A helical minibinder against a Leuconostoc ASCH domain-containing protein

The starting design is a 73-residue minibinder that lays its second and fourth helices across strands of its target, an ASCH domain-containing protein from Leuconostoc.

Target sequence: MLMGLNHDQFVLVQRGTKTIEIGLYDEKRAQLKIGHKILFTDLENNNQIMVSVKQLYKFTTFADLYAQFNGAKVGSNSTDNIEKIVNDTYEIYTPEQERHYGVLAIEMLLGD

Starting design: SIIEELAAYFLKSDKKDQNLMIEQFIQGADAAIQRGETDLEKAIAEYFIKELKKHGDKKNAKLFEALYIVMSQ

Co-folded model of the target and the binder:
């Protein structure tokens, strides 16, 4: 799978701080399997990092997802509460998309 | 061939234009993966890897190698 990341998120993946990527359980992400490779591209500079899927977790809502995972693991500020993280997520995805697709947490392993 | 001409154009382009071509290629590759038909994009990546290594551009060659791996899974 190919995926773009904003620079700040890319750095967090590269450092191993962000181990969970989140998104809609859309048709593209429904094809993911454990062991698949994801190639992230830093949208600022086109640097790349390859990860593998360690585990996949489905949720009905982003709120349920963030209740399950530490904010730092999903690339959020560790001082942000779930309400803020959910509201920030809704700047990217609509509640209608969330209701239609559901949400996915992708647990990642860094490759060399 | 058109792949050969594309690679020659890429190699003579400055870094800004090369990055734009890479971004466009990634978008095309992503669409090709979703359609389930990546033969053209893999052929382009394969040729680019060879030419970029030949011209000493190991960074971009590694980038296209990674794209080839993902398109092949």
């Amino acid at each position: 799978m190919l995926m773009g990341l904003n620079h700040d998120q890319f750095v967090l993946v590269q450092r191993g701080t962000k181990t969970i990527e989140i998104g809609l359980y859309d048709e593209k992400r429904a094809q993911l399997k454990i062991g698949h490779k994801i190639l992230f591209t830093d949208l600022e500079n086109n640097n790349q990092i390859m990860v593998s899927v360690k585990q996949l977790y489905k949720f009905t809502t982003f709120a349920d997802l963030y209740a399950q995972f530490n904010g730092a693991k999903v690339g959020s500020n560790s001082t942000d509460n779930i309400e803020k993280i959910v509201n920030d997520t809704y700047e990217i995805y609509t509640p209608e998309q969330e209701r239609h697709y559901g949400v996915l947490a992708i647990e990642m392993l860094l490759g060399d | 061939s058109i792949i050969e001409e594309l690679a020659a154009y890429f190699l003579k382009s400055d870094k800004k234009d090369q990055n734009l071509m890479i971004e466009q290629f990634i978008q095309g590759a992503d669409a090709a993966i979703q359609r389930g038909e990546t033969d053209l994009e893999k052929a382009i990546a394969e040729y680019f890897i060879k030419e970029l290594k030949k011209h000493g551009d190991k960074k971009n060659a590694k980038l296209f190698e990674a794209l080839y791996i993902v398109m092949s899974q």

From helix 2, Asp30 and Ile33 rest against target Leu2, Asp30 and Gln34 reach target Lys28, and Glu23 meets target Asn46. From helix 4, Ala66, Leu67, Ile69 and Val70 cover a hydrophobic patch formed by target Met1, Leu2, Leu39 and Met50. Leu63 and the terminal Gln73 flank this group. All structures and binding effects described here are computed, and however reasonable they seem, none has been measured. Each variant is built on and compared with the working design, the best so far, which at first is the starting design.

1. What happens with Q34Y and A66Y, which put tyrosines where Gln34 touches target Lys28 and Ala66 touches target Leu39? Prediction: The design underperforms in silico, and its placement on the target is uncertain. Either ring may be hard to accommodate, but their effects cannot be separated.

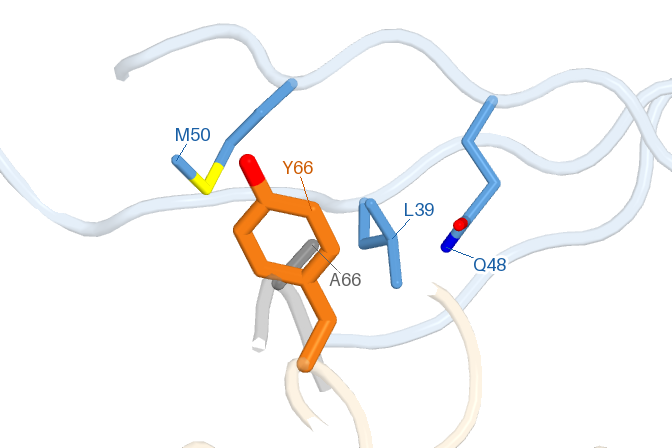
A66Y beside target Leu39, Gln48 and Met50, with the old side chain gray, the new one orange and target residues blue. Dashes in these pictures mark polar contacts in a single prediction; the text follows the consensus of the predictions, so the two can differ.

2. Gln73 lies against target Lys37 and hydrogen-bonds to its backbone. What does Q73L do? Prediction: It is predicted to destabilize the complex greatly, leaving no reliable arrangement. Leucine's side chain cannot form hydrogen bonds, so the binder's end probably loses an anchor.

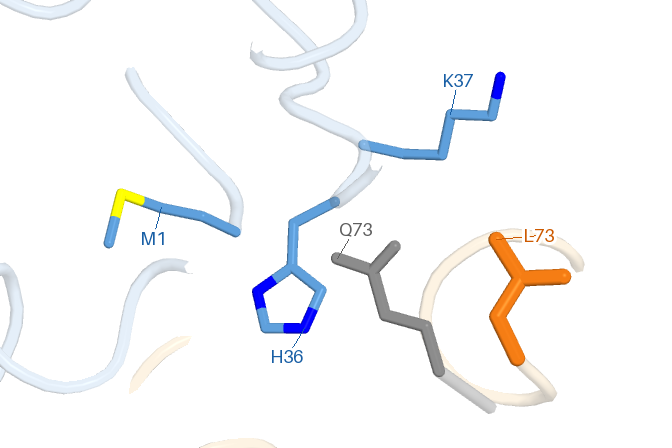
Q73L with target Met1, His36 and Lys37.

3. How does D30L fare, given that Asp30 contacts target Leu2 and forms a salt bridge with target Lys28? Prediction: Much worse binding is expected, and the new contacts are unresolved. Leucine might suit a hydrophobic neighbor, but it gives up a charge pair that appears to matter more.

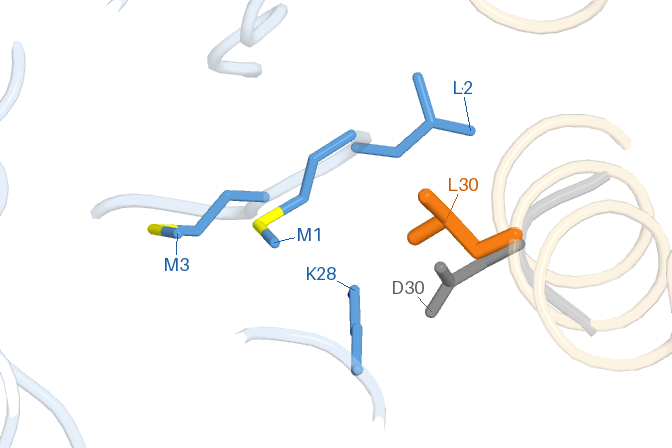
D30L overlaid on the working design's pose, with target Met1, Leu2, Met3 and Lys28.

4. Ala29, in helix 2, only grazes target Leu2. What follows from A29L? Prediction: This design underperforms badly in silico and cannot be placed with confidence. There may be room here for only a small side chain.

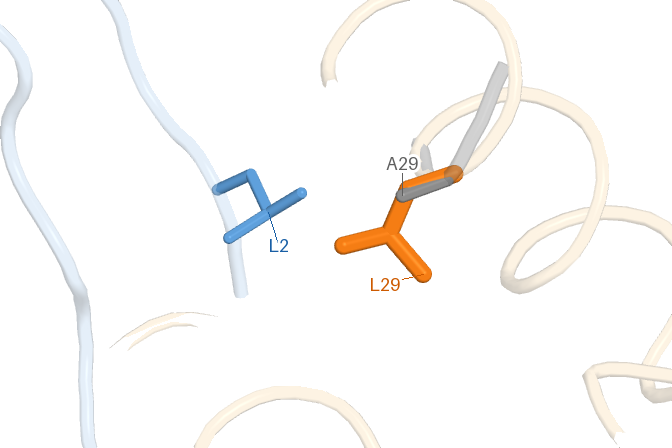
A29L near target Leu2, overlaid on the working design's pose.

5. What if L63V shortens the side chain touching target Gln48, while Q73Y replaces the partner of target Lys37? Prediction: The pair is predicted to bind far worse, with no dependable geometry. Valine is a poorer helix former and tyrosine lacks glutamine's amide, so either could contribute.

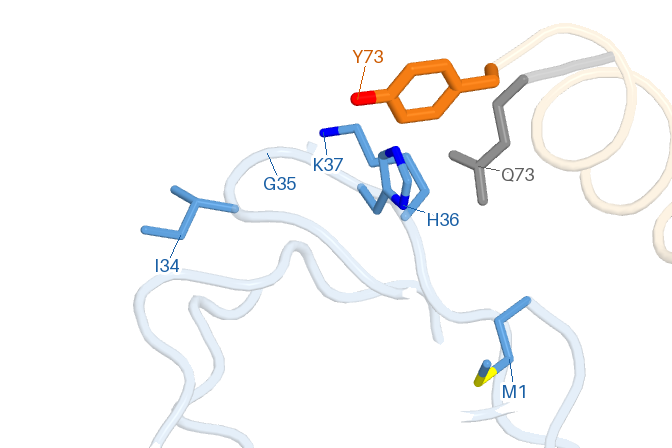
Q73Y with target Met1, Ile34, Gly35, His36 and Lys37.

6. Gln34 meets target Lys28, and Leu63 meets target Gln48. What is the effect of Q34A with L63P? Prediction: Strong destabilization of the complex is predicted, and the interface is undefined. Proline plausibly disrupts helix 4, though trimming Gln34 may also carry a cost.

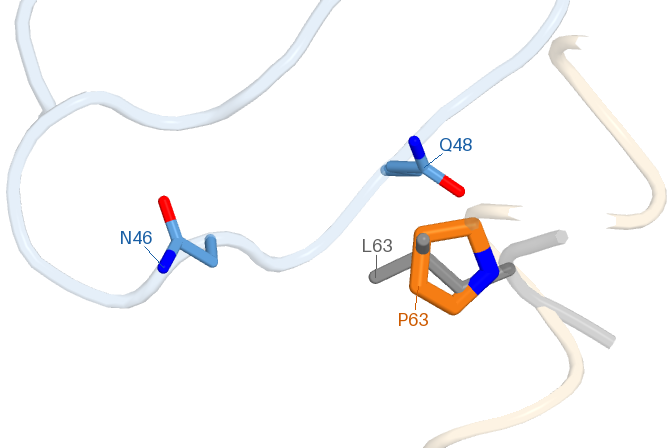
L63P superimposed on the working design's pose, with target Asn46 and Gln48.

7. D30E lengthens the acid beside target Leu2 and Lys28, and L67F enlarges the residue against target Leu2 and Leu39. How do they fare together? Prediction: The design is predicted to bind worse, without a clear docking position. Charge and hydrophobic character are preserved, which suggests that shape matters at one or both sites.

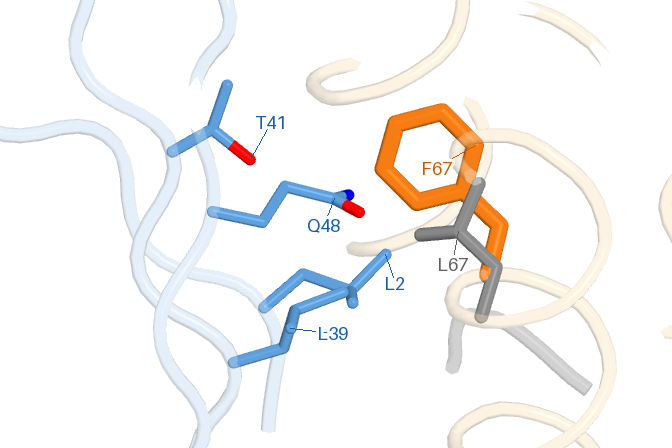
L67F with target Leu2, Leu39, Thr41 and Gln48.

8. What does I26R do in helix 2, where Ile26 brushes target Leu2, Thr41 and Gln48? Prediction: It underperforms in silico, and the arginine's contacts cannot be assigned. A long, charged side chain may sit poorly so near the hydrophobic patch.

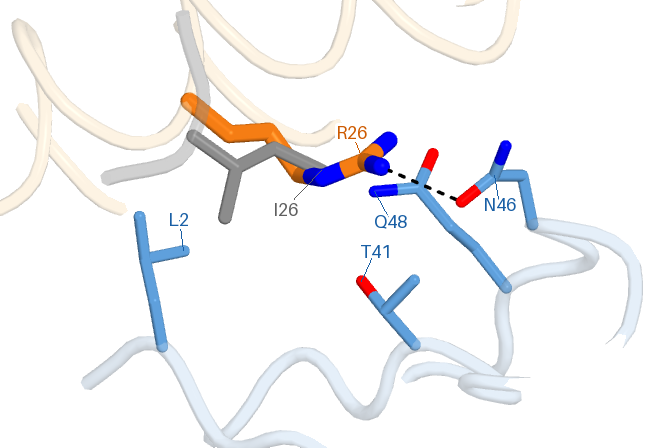
I26R with target Leu2, Thr41, Asn46 and Gln48.

9. Ile33 leans on target Leu2, and Gln73 bonds to target Lys37. What comes of I33N plus Q73W? Prediction: Binding is predicted to be much worse, with no trustworthy model of the complex. Asparagine offers less hydrophobic surface and tryptophan may forfeit the backbone bond, but this design cannot distinguish those costs.

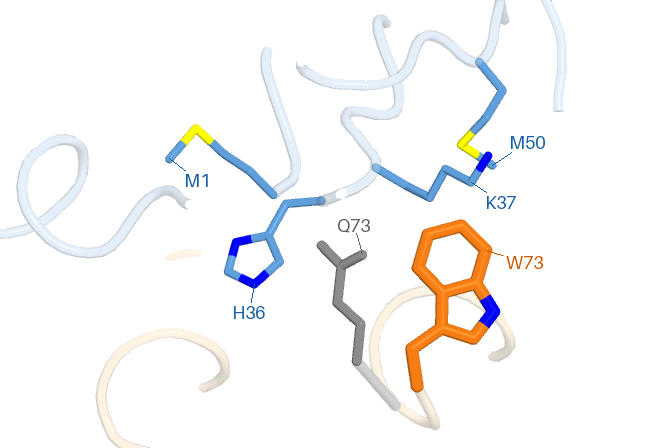
Q73W with target Met1, His36, Lys37 and Met50.

10. Val70 nestles among target Met1, Leu2 and Met50. What does V70L change? Prediction: One extra carbon is predicted to destabilize the complex severely, leaving the binder's position in doubt. Both residues are hydrophobic, so the likely problem is fitting a longer side chain into a snug site.

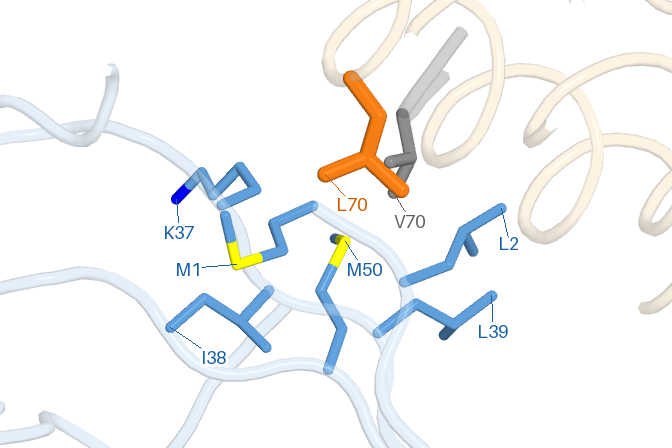
V70L among target Met1, Leu2, Leu39 and Met50.

11. How does Q73W behave alone, replacing the glutamine bonded to target Lys37? Prediction: It underperforms by a wide margin in silico, again without a settled interface. Loss of the amide is a likely cause. This substitution could account for design 9 by itself, leaving the effect of I33N unknown.

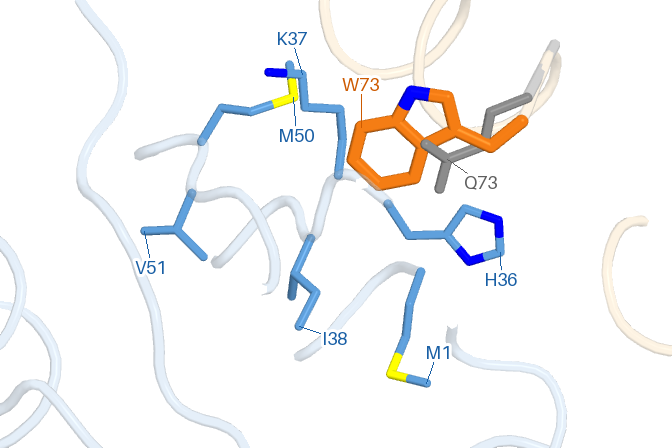
Q73W overlaid on the working design's pose, near target Met1, His36, Lys37 and Met50.

12. What about L67Q, where Leu67 contacts target Leu2 and Leu39? Prediction: The design is predicted to bind far worse, and its contacts are uncertain. A polar amide between two leucines would probably shed water without gaining a hydrogen-bond partner.

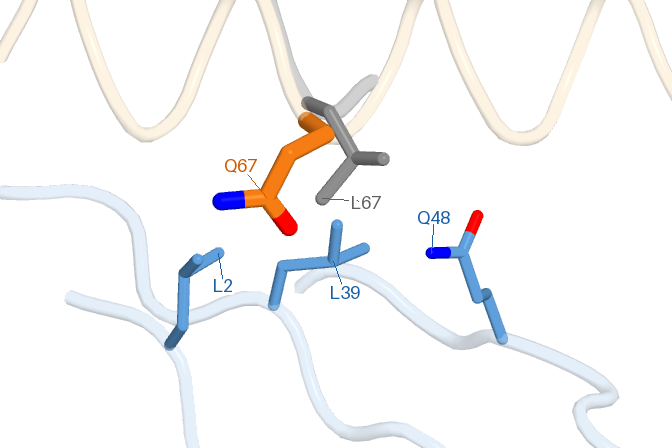
L67Q superimposed on the working design's pose, with target Leu2, Leu39 and Gln48.

13. Glu23 touches Asn46 in a target loop, and Leu67 touches target Leu2 and Leu39. What results from E23S with L67I? Prediction: The pair outperforms the start in silico and becomes the working design. Ser23 only skims target Asn46, and Ile67 lightly touches target Leu39 and Gln48. These sparser contacts do not explain the gain, and neither substitution can be credited alone.

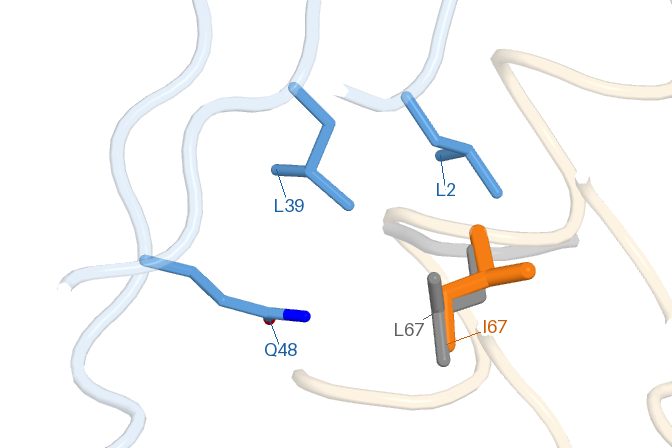
L67I with target Leu2, Leu39 and Gln48.

14. What do A66S and V70E do, where Ala66 faces target Leu39 and Val70 meets target Met1, Leu2 and Met50? Prediction: They are predicted to destabilize the complex greatly, and no clear binding mode emerges. Burying a charge in the hydrophobic patch is a plausible cause, although the serine's share is unknown.

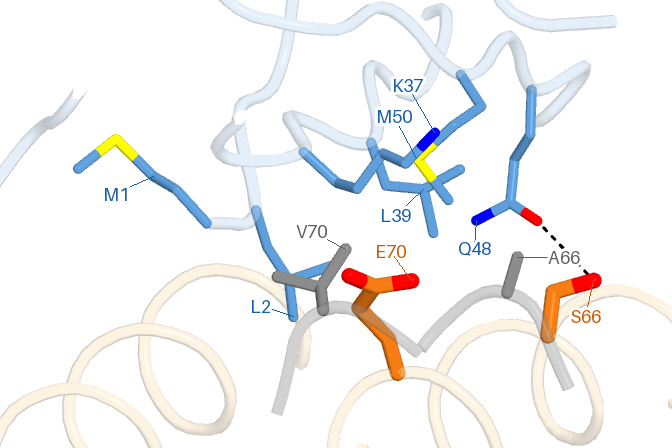
V70E and A66S with target Met1, Leu2, Leu39, Gln48 and Met50.

15. Asn19, in helix 2, makes glancing contact with target Asn46. Gln73 now lies along target His36 and Lys37, keeping its backbone bond. How does N19S with Q73H compare? Prediction: Far worse binding is expected, with the binder's placement unresolved. Histidine can hydrogen-bond but may lack glutamine's reach and flexibility, and N19S could also contribute.

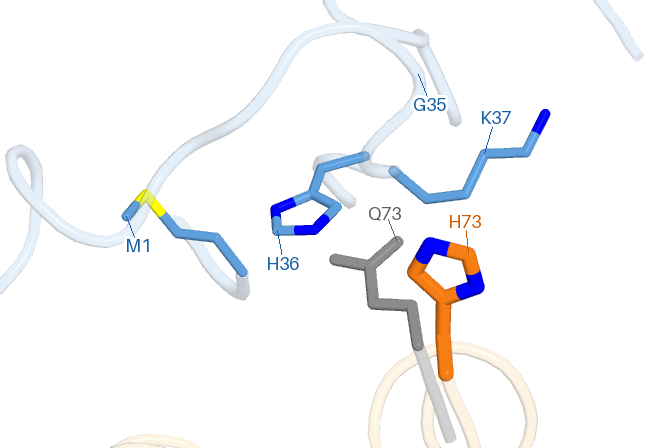
Q73H with target Met1, Gly35, His36 and Lys37.

16. Leu63 rests against target Gln48. What does L63K do? Prediction: It is predicted to stabilize the complex, and it joins E23S and L67I in the working design. Lys63 keeps the same contact, with no new bond to explain the gain. Its carbon chain may supply the packing while its charged tip suits the polar surroundings.

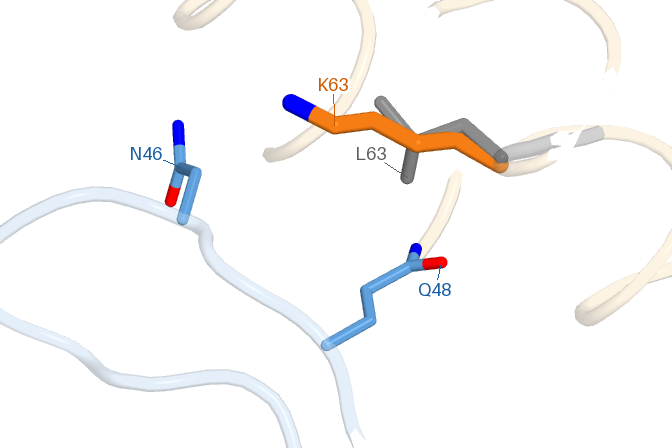
L63K with target Asn46 and Gln48.

17. Ile26 now presses against target Leu2, and Lys63 against target Gln48. What happens with I26A and K63L? Prediction: The design underperforms heavily in silico. Leu63 still meets target Gln48, but Ala26 scarcely reaches target Leu2 and Gln48. Ile33 also loses its contact with target Leu2, and Val70 its contact with target Met50. K63L undoes the previous gain, and the smaller residue at 26 may additionally let the binder shift.

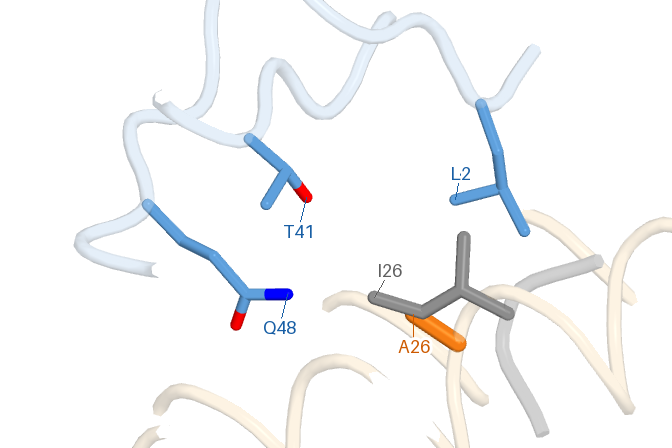
I26A with target Leu2, Thr41 and Gln48.

18. Ala66 sits against target Leu39. What is the effect of A66L? Prediction: The design is predicted to bind about equally well, so the working design keeps alanine. Leu66 reaches target Met50 as well as Leu39, suggesting that there is room here but little reward for hydrophobic contact alone.

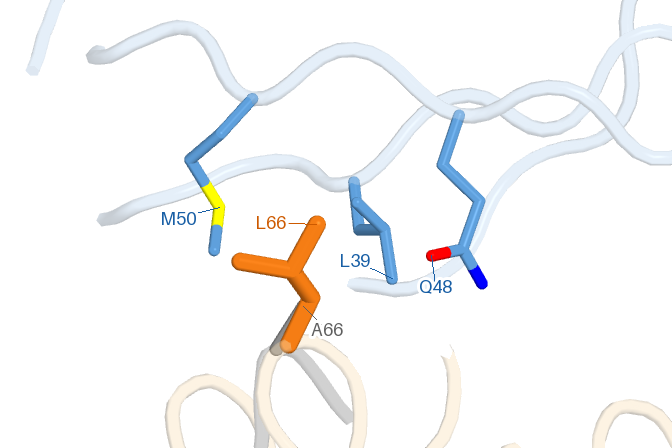
A66L with target Leu39, Gln48 and Met50.

19. How does A66N fare at that same alanine beside target Leu39? Prediction: It is predicted to bind better and enters the working design. Asn66 contacts target Leu39 and Met50 and hydrogen-bonds to target Gln48, while Ile26 loses its packing against target Leu2. Leucine reaches the same two hydrophobic residues without a gain, so the hydrogen bond is the likely advantage.

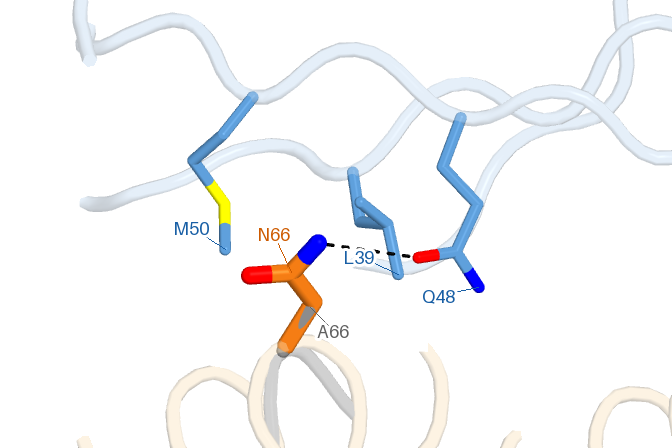
A66N with target Leu39, Gln48 and Met50.

The best design overall is design 19, carrying E23S, L63K, A66N and L67I. It is predicted to bind far better than the start, with a confidently modelled interface.

Final design: SIIEELAAYFLKSDKKDQNLMISQFIQGADAAIQRGETDLEKAIAEYFIKELKKHGDKKNAKKFENIYIVMSQ

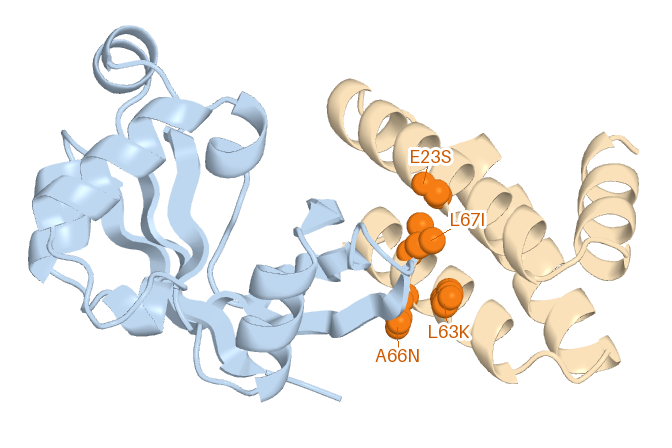
The final complex, with the target pale blue, the binder pale orange and the side chains that differ from the start as orange spheres.

For this target, the predictions favor a closely fitted hydrophobic center surrounded by polar contacts. At the center, Val70 meets target Met1, Leu2 and Met50, supported by Ile33 on target Leu2 and Ile69 on target Met50. Position 67 appears to suit an aliphatic residue such as isoleucine. Around these, the favored residues are Asp30 for its salt bridge to target Lys28, Gln73 for its bond to the backbone of target Lys37, and Lys63 and Asn66 for packing and hydrogen bonding, respectively, with target Gln48. Asn19 adds a backbone hydrogen bond with target Asn46.

The predictions argue against replacing Gln73, trading Asp30 for a hydrophobic residue, enlarging Ala29 or Val70 to leucine, and placing arginine at 26 or glutamine at 67. Proline at 63, glutamate at 70 and alanine at 26 also look unfavorable, though each appears only alongside another substitution.